# Reading the interface of a minibinder, substitution by substitution

The starting design is an 84-residue helical minibinder that rests its first and third helices against a bacterial polymerase nucleotidyl transferase domain-containing protein. The target sequence may represent a single domain of that protein.

Target sequence: MASPGSETEKIITRYCEQLKKMGIVVEQTILFGSHARREAREGSDIDLVIVSSAFKDMSTRERLELLGIAAARLWQPIEALGYTPEESAHVEPATFLENIMQTGIPMG

Starting design: SNELEAKRRHAENLVPLLHVLVQRYKYLVMVGASKKELRALLKTIEKLYNKIMKKSKYLTKKQVKFTKNFFRKFKKYAKKALAQ

The two are predicted to dock like this:
């Protein structure tokens, strides 16, 4: 199984800390994309799903924009998607999210 | 000096705004916004990027490289989105 390097884990930890400062307590993080497949190259995005109850009252647009601000503040190439625990627990078959939840790497 | 630090903070704070606009662009693509809307936002994003680059002397080398790479990847994404 592919696993991320320690530098990627450190970056993800800082990202979650930044999100917490912005009011988003991260309950689960799932790494996907090239870093999860051990195919990442210099400059490759760190693709994440962020699970948090704080997203309950946020639109898709608001979640994407907030997650982008956090990445920019850390100067890290993070591309994140945000879901509530309920959304991540009740994933429709044959969707992009189902694939991420099945094939991604849970991070701390 | 406090003036130099203020200029650094101003330049640095434009980068999160660039990221917000890029995420907004991606959201508009997701919901099927018109190519007219996408081109208009692209122009706004390009203007902001150029503004950031004019202030690049207040950014570190890593910050400039990060911002250039981010914008380059976005431009590739936008080219594909408008070609469809």
């Amino acid at each position: 199984m592919a696993s991320p390097g320690s530098e990627t884990e450190k970056i993800i930890t800082r990202y979650c800390e930044q999100l917490k400062k912005m009011g988003i307590v991260v309950e689960q993080t799932i790494l996907f994309g090239s870093h999860a497949r051990r195919e990442a190259r210099e400059g490759s995005d760190i693709d994440l799903v962020i699970v948090s109850s704080a997203f309950k009252d946020m639109s898709t647009r608001e979640r994407l924009e907030l997650l982008g601000i956090a990445a920019a503040r850390l100067w890290q190439p993070i591309e994140a998607l945000g879901y509530t625990p309920e959304e991540s627990a009740h994933v429709e078959p044959a969707t992009f999210l189902e694939n991420i939840m099945q094939t991604g790497i849970p991070m701390g | 000096s406090n003036e130099l630090e203020a200029k650094r903070r101003h330049a640095e704070n434009l980068v999160p705004l660039l990221h917000v606009l890029v995420q907004r662009y991606k959201y508009l693509v997701m919901v099927g916004a018109s190519k007219k809307e996408l081109r208009a936002l692209l122009k706004t994003i390009e203007k902001l990027y150029n503004k950031i680059m004019k202030k690049s002397k207040y950014l570190t080398k890593k910050q400039v490289k990060f911002t250039k790479n981010f914008f380059r990847k976005f431009k590739k994404y936008a080219k594909k989105a408008l070609a469809q």

Binder helix 1 lies along a helical stretch of the target. Its P16 and H19 meet target A72, its V20 meets target E65 and I69, its Q23 meets target L64 and E65, and its Y27 meets target T60 and R61. Binder R24 forms a salt bridge with target E65 while lying against the similarly charged target R61, and binder K26 pairs with target E79 on a strand.

Target loops supply the rest of the site. Binder E12, V15, Q63 and F66 gather around target W75, with F66 also covering target Q76 and P77. Binder K65 pairs with target E42, while binder K73 pairs with target D45 and hydrogen-bonds to the backbone of target G43.

Nothing here is measured: all structures and effects on binding are a model's predictions. Each round alters the current lead, the best design so far.

## Round 1

What happens with Q to M at position 23 and Y to R at position 27?

Predicted affinity falls sharply, and the starting design remains the current lead. Binder Q23 normally lies against target L64 and E65, and binder Y27 against target T60 and R61, but the variant cannot be placed reliably. The new arginine might repel target R61, although the effects of the two substitutions cannot be separated.

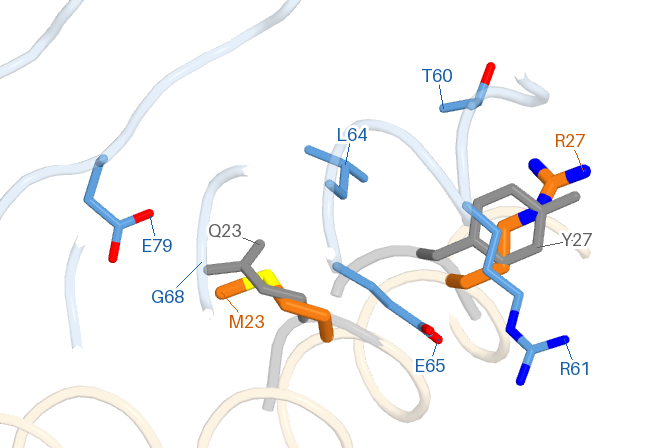
Q to M at position 23 and Y to R at position 27 near target T60, R61, L64 and E65, with old side chains gray, new ones orange and target residues blue. These views use one predicted model apiece and draw its polar contacts as dashes; the discussion ignores those that don't recur across predictions.

## Round 2

How does K to H at position 26 fare?

It is predicted to weaken binding greatly and is dropped. The lysine forms a salt bridge with target E79, whereas the variant has no dependable modelled position. Histidine is shorter and mostly uncharged at neutral pH, so it probably cannot maintain that pairing.

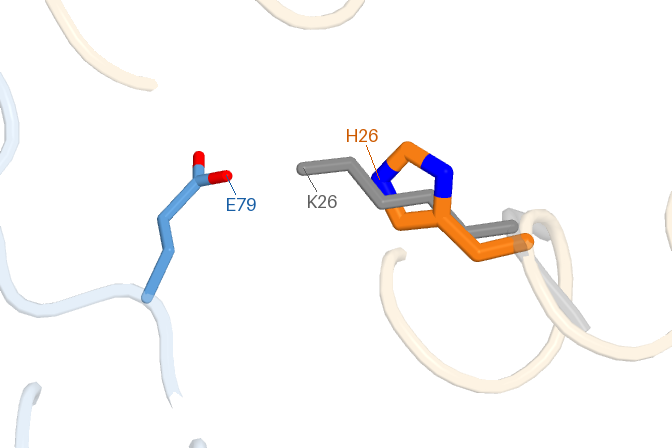
K to H at position 26, beside target E79.

## Round 3

What follows from R to Y at position 24 and K to Y at position 73?

The variant is a far poorer predicted binder, and neither substitution is kept. Its placement is uncertain, but neutral tyrosines cannot reproduce the salt bridges from binder R24 to target E65 and from binder K73 to target D45. Either loss could contribute.

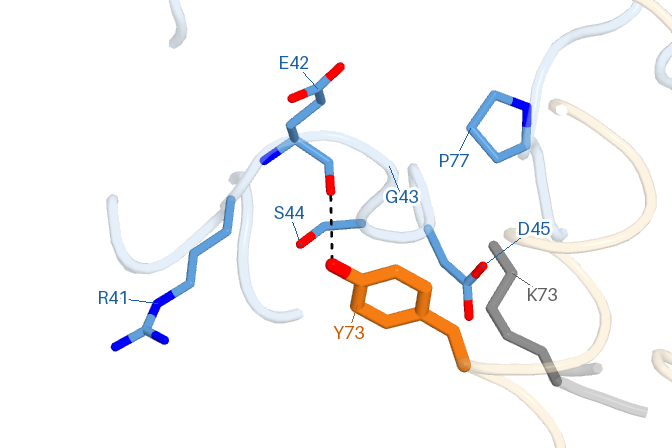
K to Y at position 73, near target G43, S44 and D45.

## Round 4

What does Y to Q at position 27 do by itself?

Predicted affinity falls steeply, so the tyrosine stays. No trustworthy arrangement of the complex emerges. The aromatic ring probably gives target T60 and the long side chain of target R61 a broad surface that glutamine cannot offer, which is also consistent with round 1.

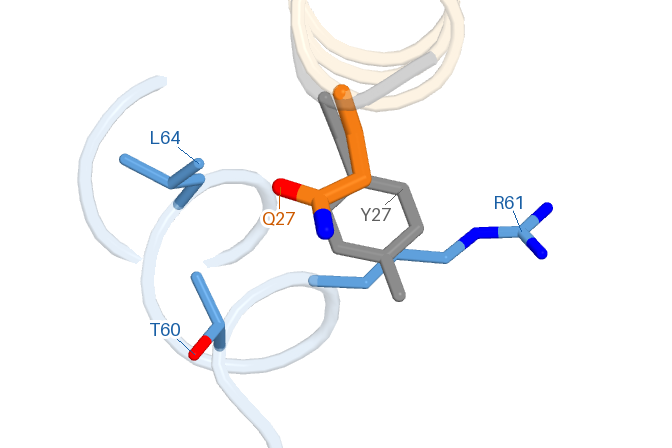
Y to Q at position 27, with target T60, R61 and L64.

## Round 5

How does the design respond to V to W at position 15 and Q to P at position 63?

The pair is predicted to weaken binding severely and is discarded. Both original residues touch target W75, and where their replacements sit is unclear. Tryptophan may crowd the site, proline may disrupt binder helix 3, or both may happen.

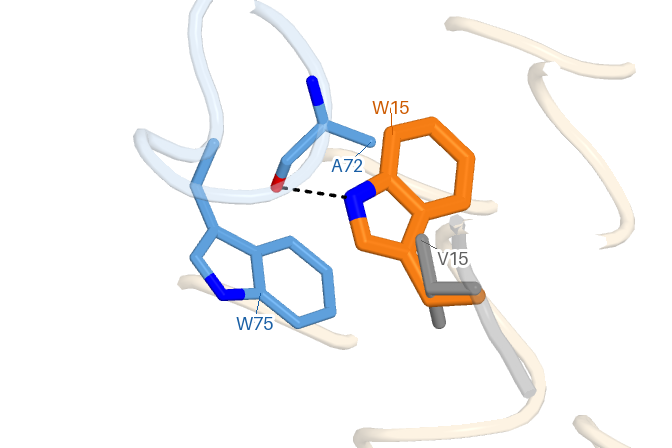
V to W at position 15, near target A72 and W75.

## Round 6

What is the effect of A to K at position 40?

Predicted affinity rises, and this variant becomes the current lead. Position 40 is on binder helix 2, where neither alanine nor lysine makes a lasting contact with the target. The contacts do not explain the gain.

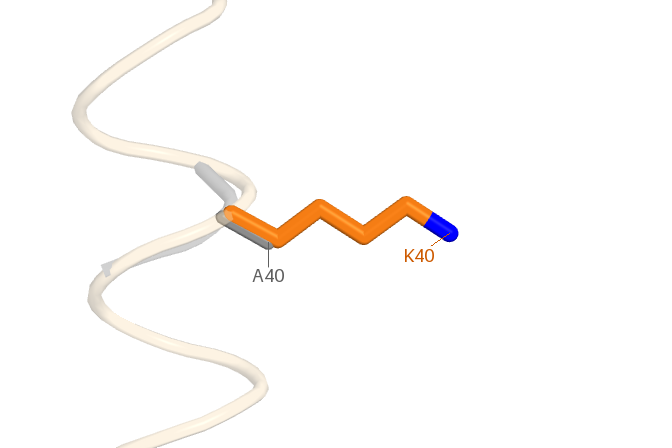
A to K at position 40, with no target residue close enough to be drawn.

## Round 7

What comes of P to V at position 16 and R to K at position 72?

The result is a better predicted binder, and both substitutions carry forward. Binder P16 rests on target A72, while the valine rests on target I69. Position 72 has no consistent contact before or after. Valine may suit the nonpolar isoleucine, and it restores the backbone hydrogen-bond donor that proline lacks in a helix, but its share of the gain is not isolated.

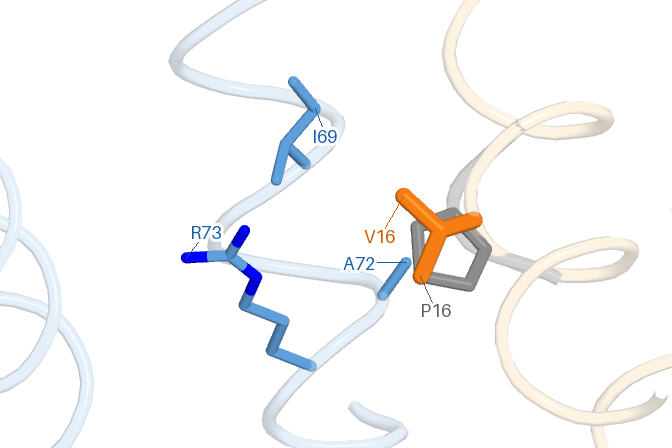
P to V at position 16, near target I69, A72 and R73.

## Round 8

How do E to K at position 12 and L to K at position 17 affect the design?

Together they are predicted to strengthen binding, and both join the current lead. Binder K12 lies against target W75, as the glutamate does, and position 17 stays out of steady contact. The binder's greater positive charge might suit the acidic residues of this site, but no new contact accounts for the result.

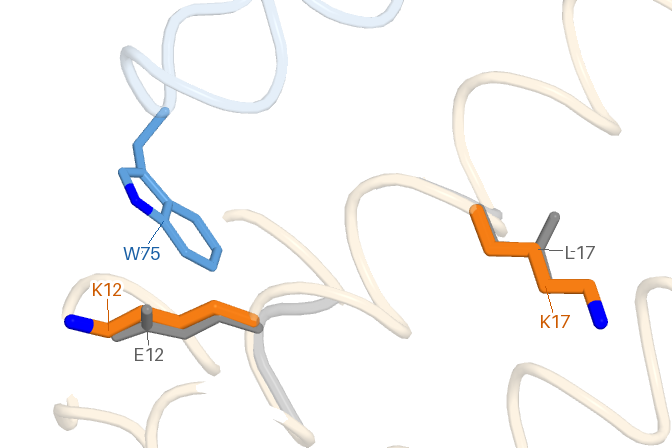
E to K at position 12 and L to K at position 17, with target W75.

## Round 9

What happens with L to Y at position 59 and F to K at position 66?

Predicted affinity is about the same, so the current lead stands. In a binder loop, Y59 settles against target W75, which the leucine only grazes. Binder K66 still touches W75 and hydrogen-bonds to its backbone, but gives up the phenylalanine's contact with target Q76 and P77. Gains and losses may cancel, or each may be small.

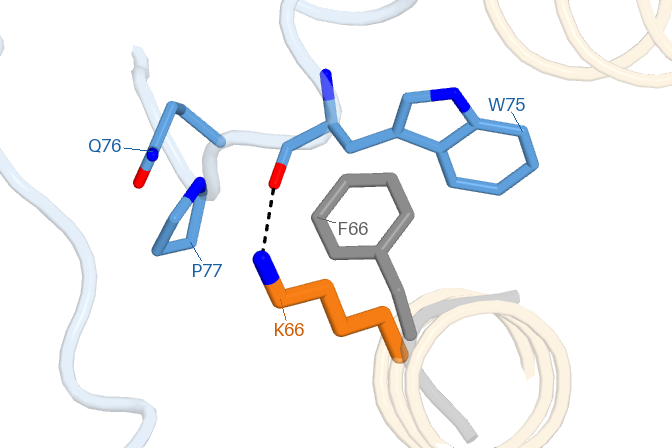
F to K at position 66, beside target W75, Q76 and P77.

## Round 10

How does Q to T at position 23 turn out?

It gives a much poorer predicted binder and is rejected. Threonine still touches target L64 and E65, but neighbouring binder R24 loses its packing against E65. A short side chain that branches next to the backbone may fit this stretch of helix less well than flexible glutamine.

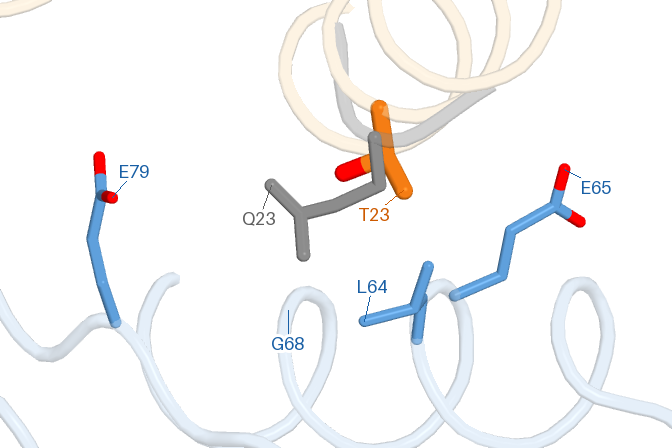
Q to T at position 23, near target L64, E65, G68 and E79.

## Round 11

What do V to I at position 15 and Q to R at position 23 bring?

Predicted affinity hardly moves, and neither is adopted. Binder I15 keeps the valine's contact with target W75. Binder R23 retains target L64 and E65, reaches target G68, hydrogen-bonds to the backbone of target I78 and forms a salt bridge with target E79. The cost of immobilising arginine and stripping away its water may offset these additions.

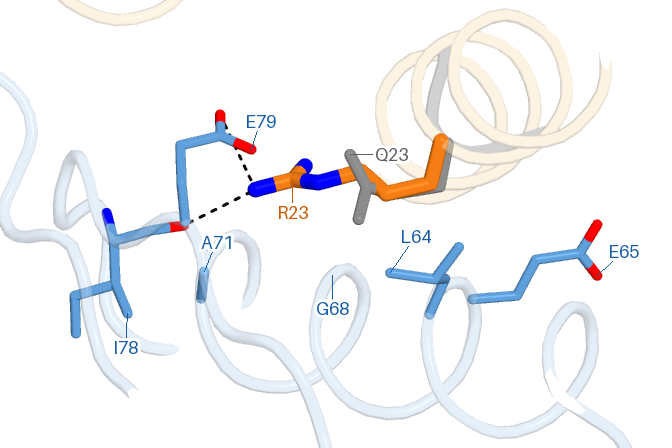
Q to R at position 23, with target L64, E65, G68, I78 and E79.

## Round 12

What results from H to M at position 19 and R to E at position 24?

There is a large fall in predicted affinity, and the current lead is unchanged. Binder M19 touches target A71 as well as A72, and binder V16 gains contact with A72. Binder E24 pairs with target R61, removing the like-charge encounter, but the salt bridge to target E65 goes, as does binder Q23's contact with it. Placing a negative charge near E65 may be costly, though the methionine could also be responsible.

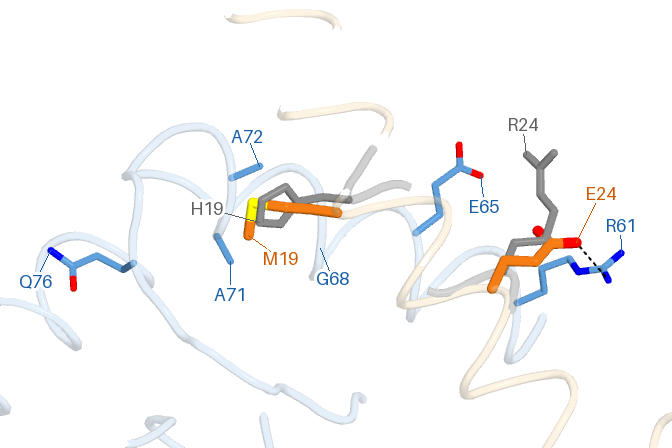
R to E at position 24 and H to M at position 19, near target R61, E65, A71 and A72.

## Round 13

What does V to N at position 20 do?

This substitution is predicted to weaken binding markedly, so valine stays. Asparagine keeps contact with target E65 and I69 and adds a hydrogen bond to E65, while binder Q23 now touches target G68. The new bond probably fails to repay the cost of putting a polar amide against nonpolar I69.

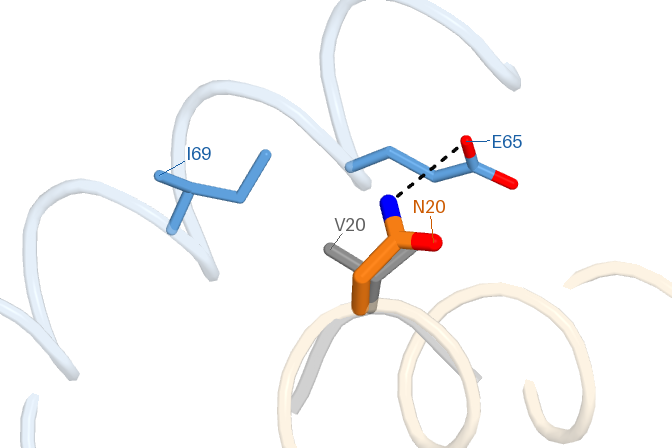
V to N at position 20, beside target E65 and I69.

## Round 14

How does the design fare with Q to Y at position 23?

It becomes a far poorer predicted binder, and glutamine is retained. Tyrosine keeps target L64 and E65, adds target G68 and hydrogen-bonds to the backbone of target I78, so the contacts alone do not explain the loss. Arginine makes similar contacts in round 11 with no net penalty, which suggests that a rigid ring is harder to accommodate than a flexible chain able to pair with target E79.

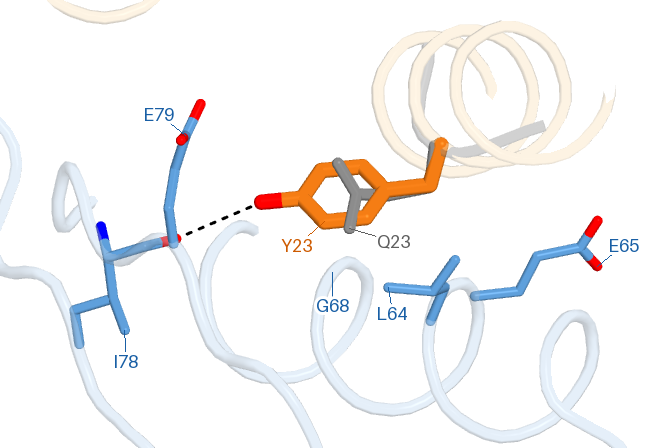
Q to Y at position 23, with target L64, E65, G68 and I78.

## Round 15

What is the outcome of T to D at position 67?

Predicted affinity falls, and the substitution is left behind. On binder helix 3, threonine only brushes target W75. Aspartate hydrogen-bonds to it, and binder L59 also comes to rest against it. Partly burying a charge, or aspartate's low preference for helices, may outweigh these additions.

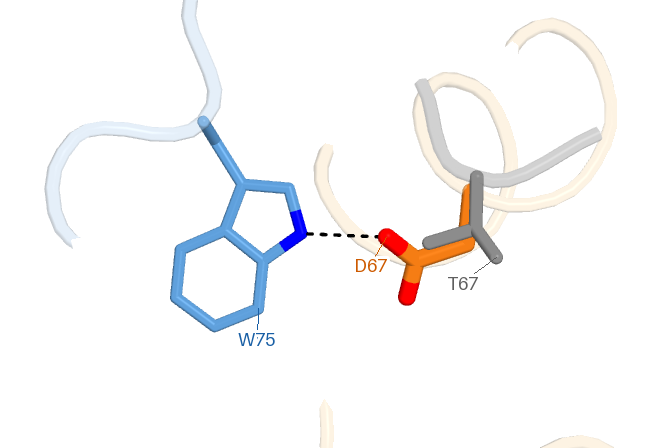
T to D at position 67, next to target W75.

## Round 16

What follows from F to L at position 66?

The variant is a comparable predicted binder, so the current lead keeps phenylalanine. Leucine stays against target W75 but loses target Q76 and P77. Taken with round 9, this suggests that covering Q76 and P77 adds little and that a ring is optional here.

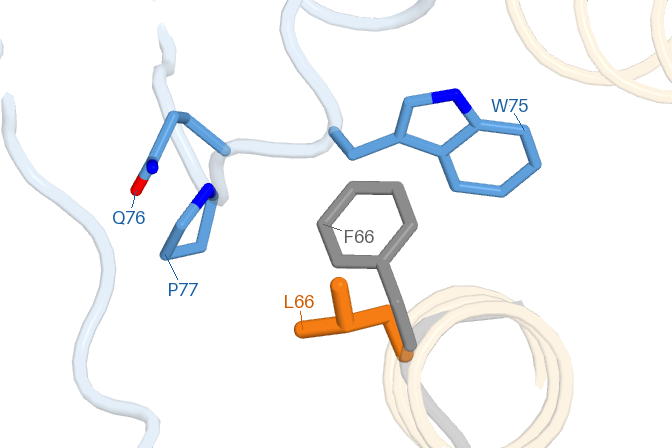
F to L at position 66, near target W75, Q76 and P77.

## Round 17

How does K to Y at position 65 play out?

Predicted affinity stays roughly level, and the substitution is not taken up. Although binder K65 pairs with target E42 in the starting design, it makes only glancing contact in the current lead. Tyrosine has no stable target partner, so there seems to be little to lose or gain.

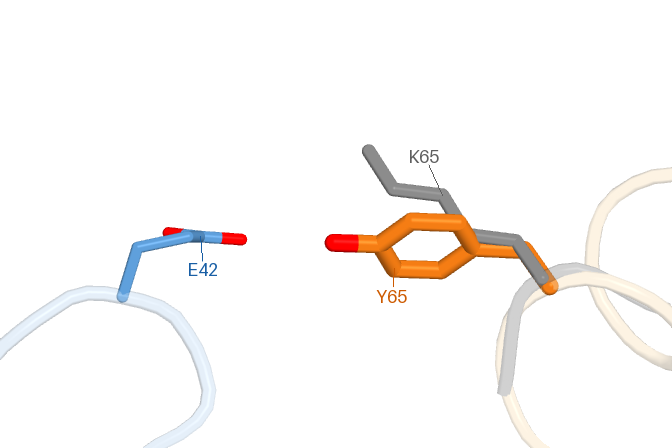
K to Y at position 65, with target E42.

## Round 18

What happens with V to I at position 16 and K to E at position 36?

Predicted binding is essentially unchanged, and neither carries forward. Isoleucine meets target I69 just as valine does, in keeping with their similar nonpolar, branched shapes. Position 36, on binder helix 2, makes no persistent contact with either charge.

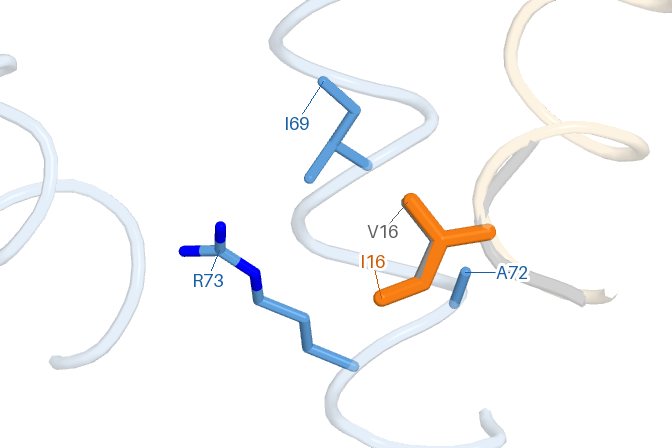
V to I at position 16, near target I69, A72 and R73.

## Round 19

What comes of V to W at position 16 and F to Y at position 66?

Predicted affinity falls a long way, and both are set aside. Binder W16 leaves target I69 for target A72 and R73. Binder Y66 keeps target W75 and Q76 and hydrogen-bonds to the Q76 backbone, but loses target P77. Binder M30 also gains contact with target T60, hinting that bulky tryptophan may shift helix 1, though the tyrosine's effect cannot be separated out.

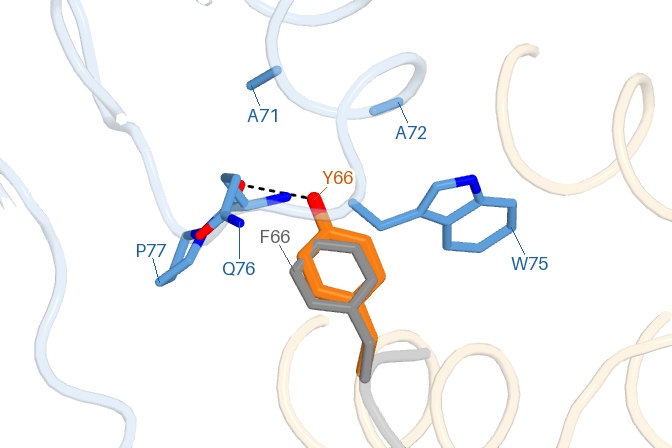
F to Y at position 66, beside target W75, Q76 and P77.

## The resulting design and what the target wants

The best design is the one from round 8, a far better predicted binder than the start, with a confidently modelled interface. It carries E to K at position 12, P to V at position 16, L to K at position 17, A to K at position 40 and R to K at position 72.

Final design: SNELEAKRRHAKNLVVKLHVLVQRYKYLVMVGASKKELRKLLKTIEKLYNKIMKKSKYLTKKQVKFTKNFFKKFKKYAKKALAQ

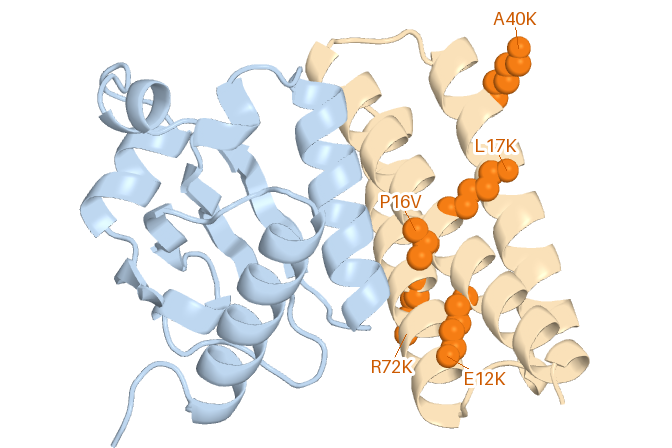
The whole final complex, with the target pale blue, the binder pale orange and side chains that differ from the start shown as orange spheres.

The predictions favor a binder whose first helix closely complements the target's helical face. They favor modest nonpolar side chains at binder positions 16 and 20 against target I69, a flexible polar one such as glutamine at 23, lysine at 26 for target E79, and tyrosine at 27 against target T60, R61 and L64. Single substitutions support the choices at 20, 23, 26 and 27. Keeping binder H19 by target A72, binder R24 by target E65 and binder K73 by target D45 also looks prudent, though that evidence comes from paired substitutions.

Around target W75, the favored design packs binder K12, V15, Q63 and F66, with leucine tolerated at 66. Added lysines away from the contact surface accompany predicted gains, for reasons the contacts leave open.

The predictions disfavor asparagine at binder position 20, threonine or tyrosine at 23, histidine at 26, glutamine at 27 and aspartate at 67. With less certainty, they argue against tryptophan at 15 or 16 and proline within the contacting helices. On this surface, they favor side chains of suitable size and polarity over those that merely add a hydrogen bond.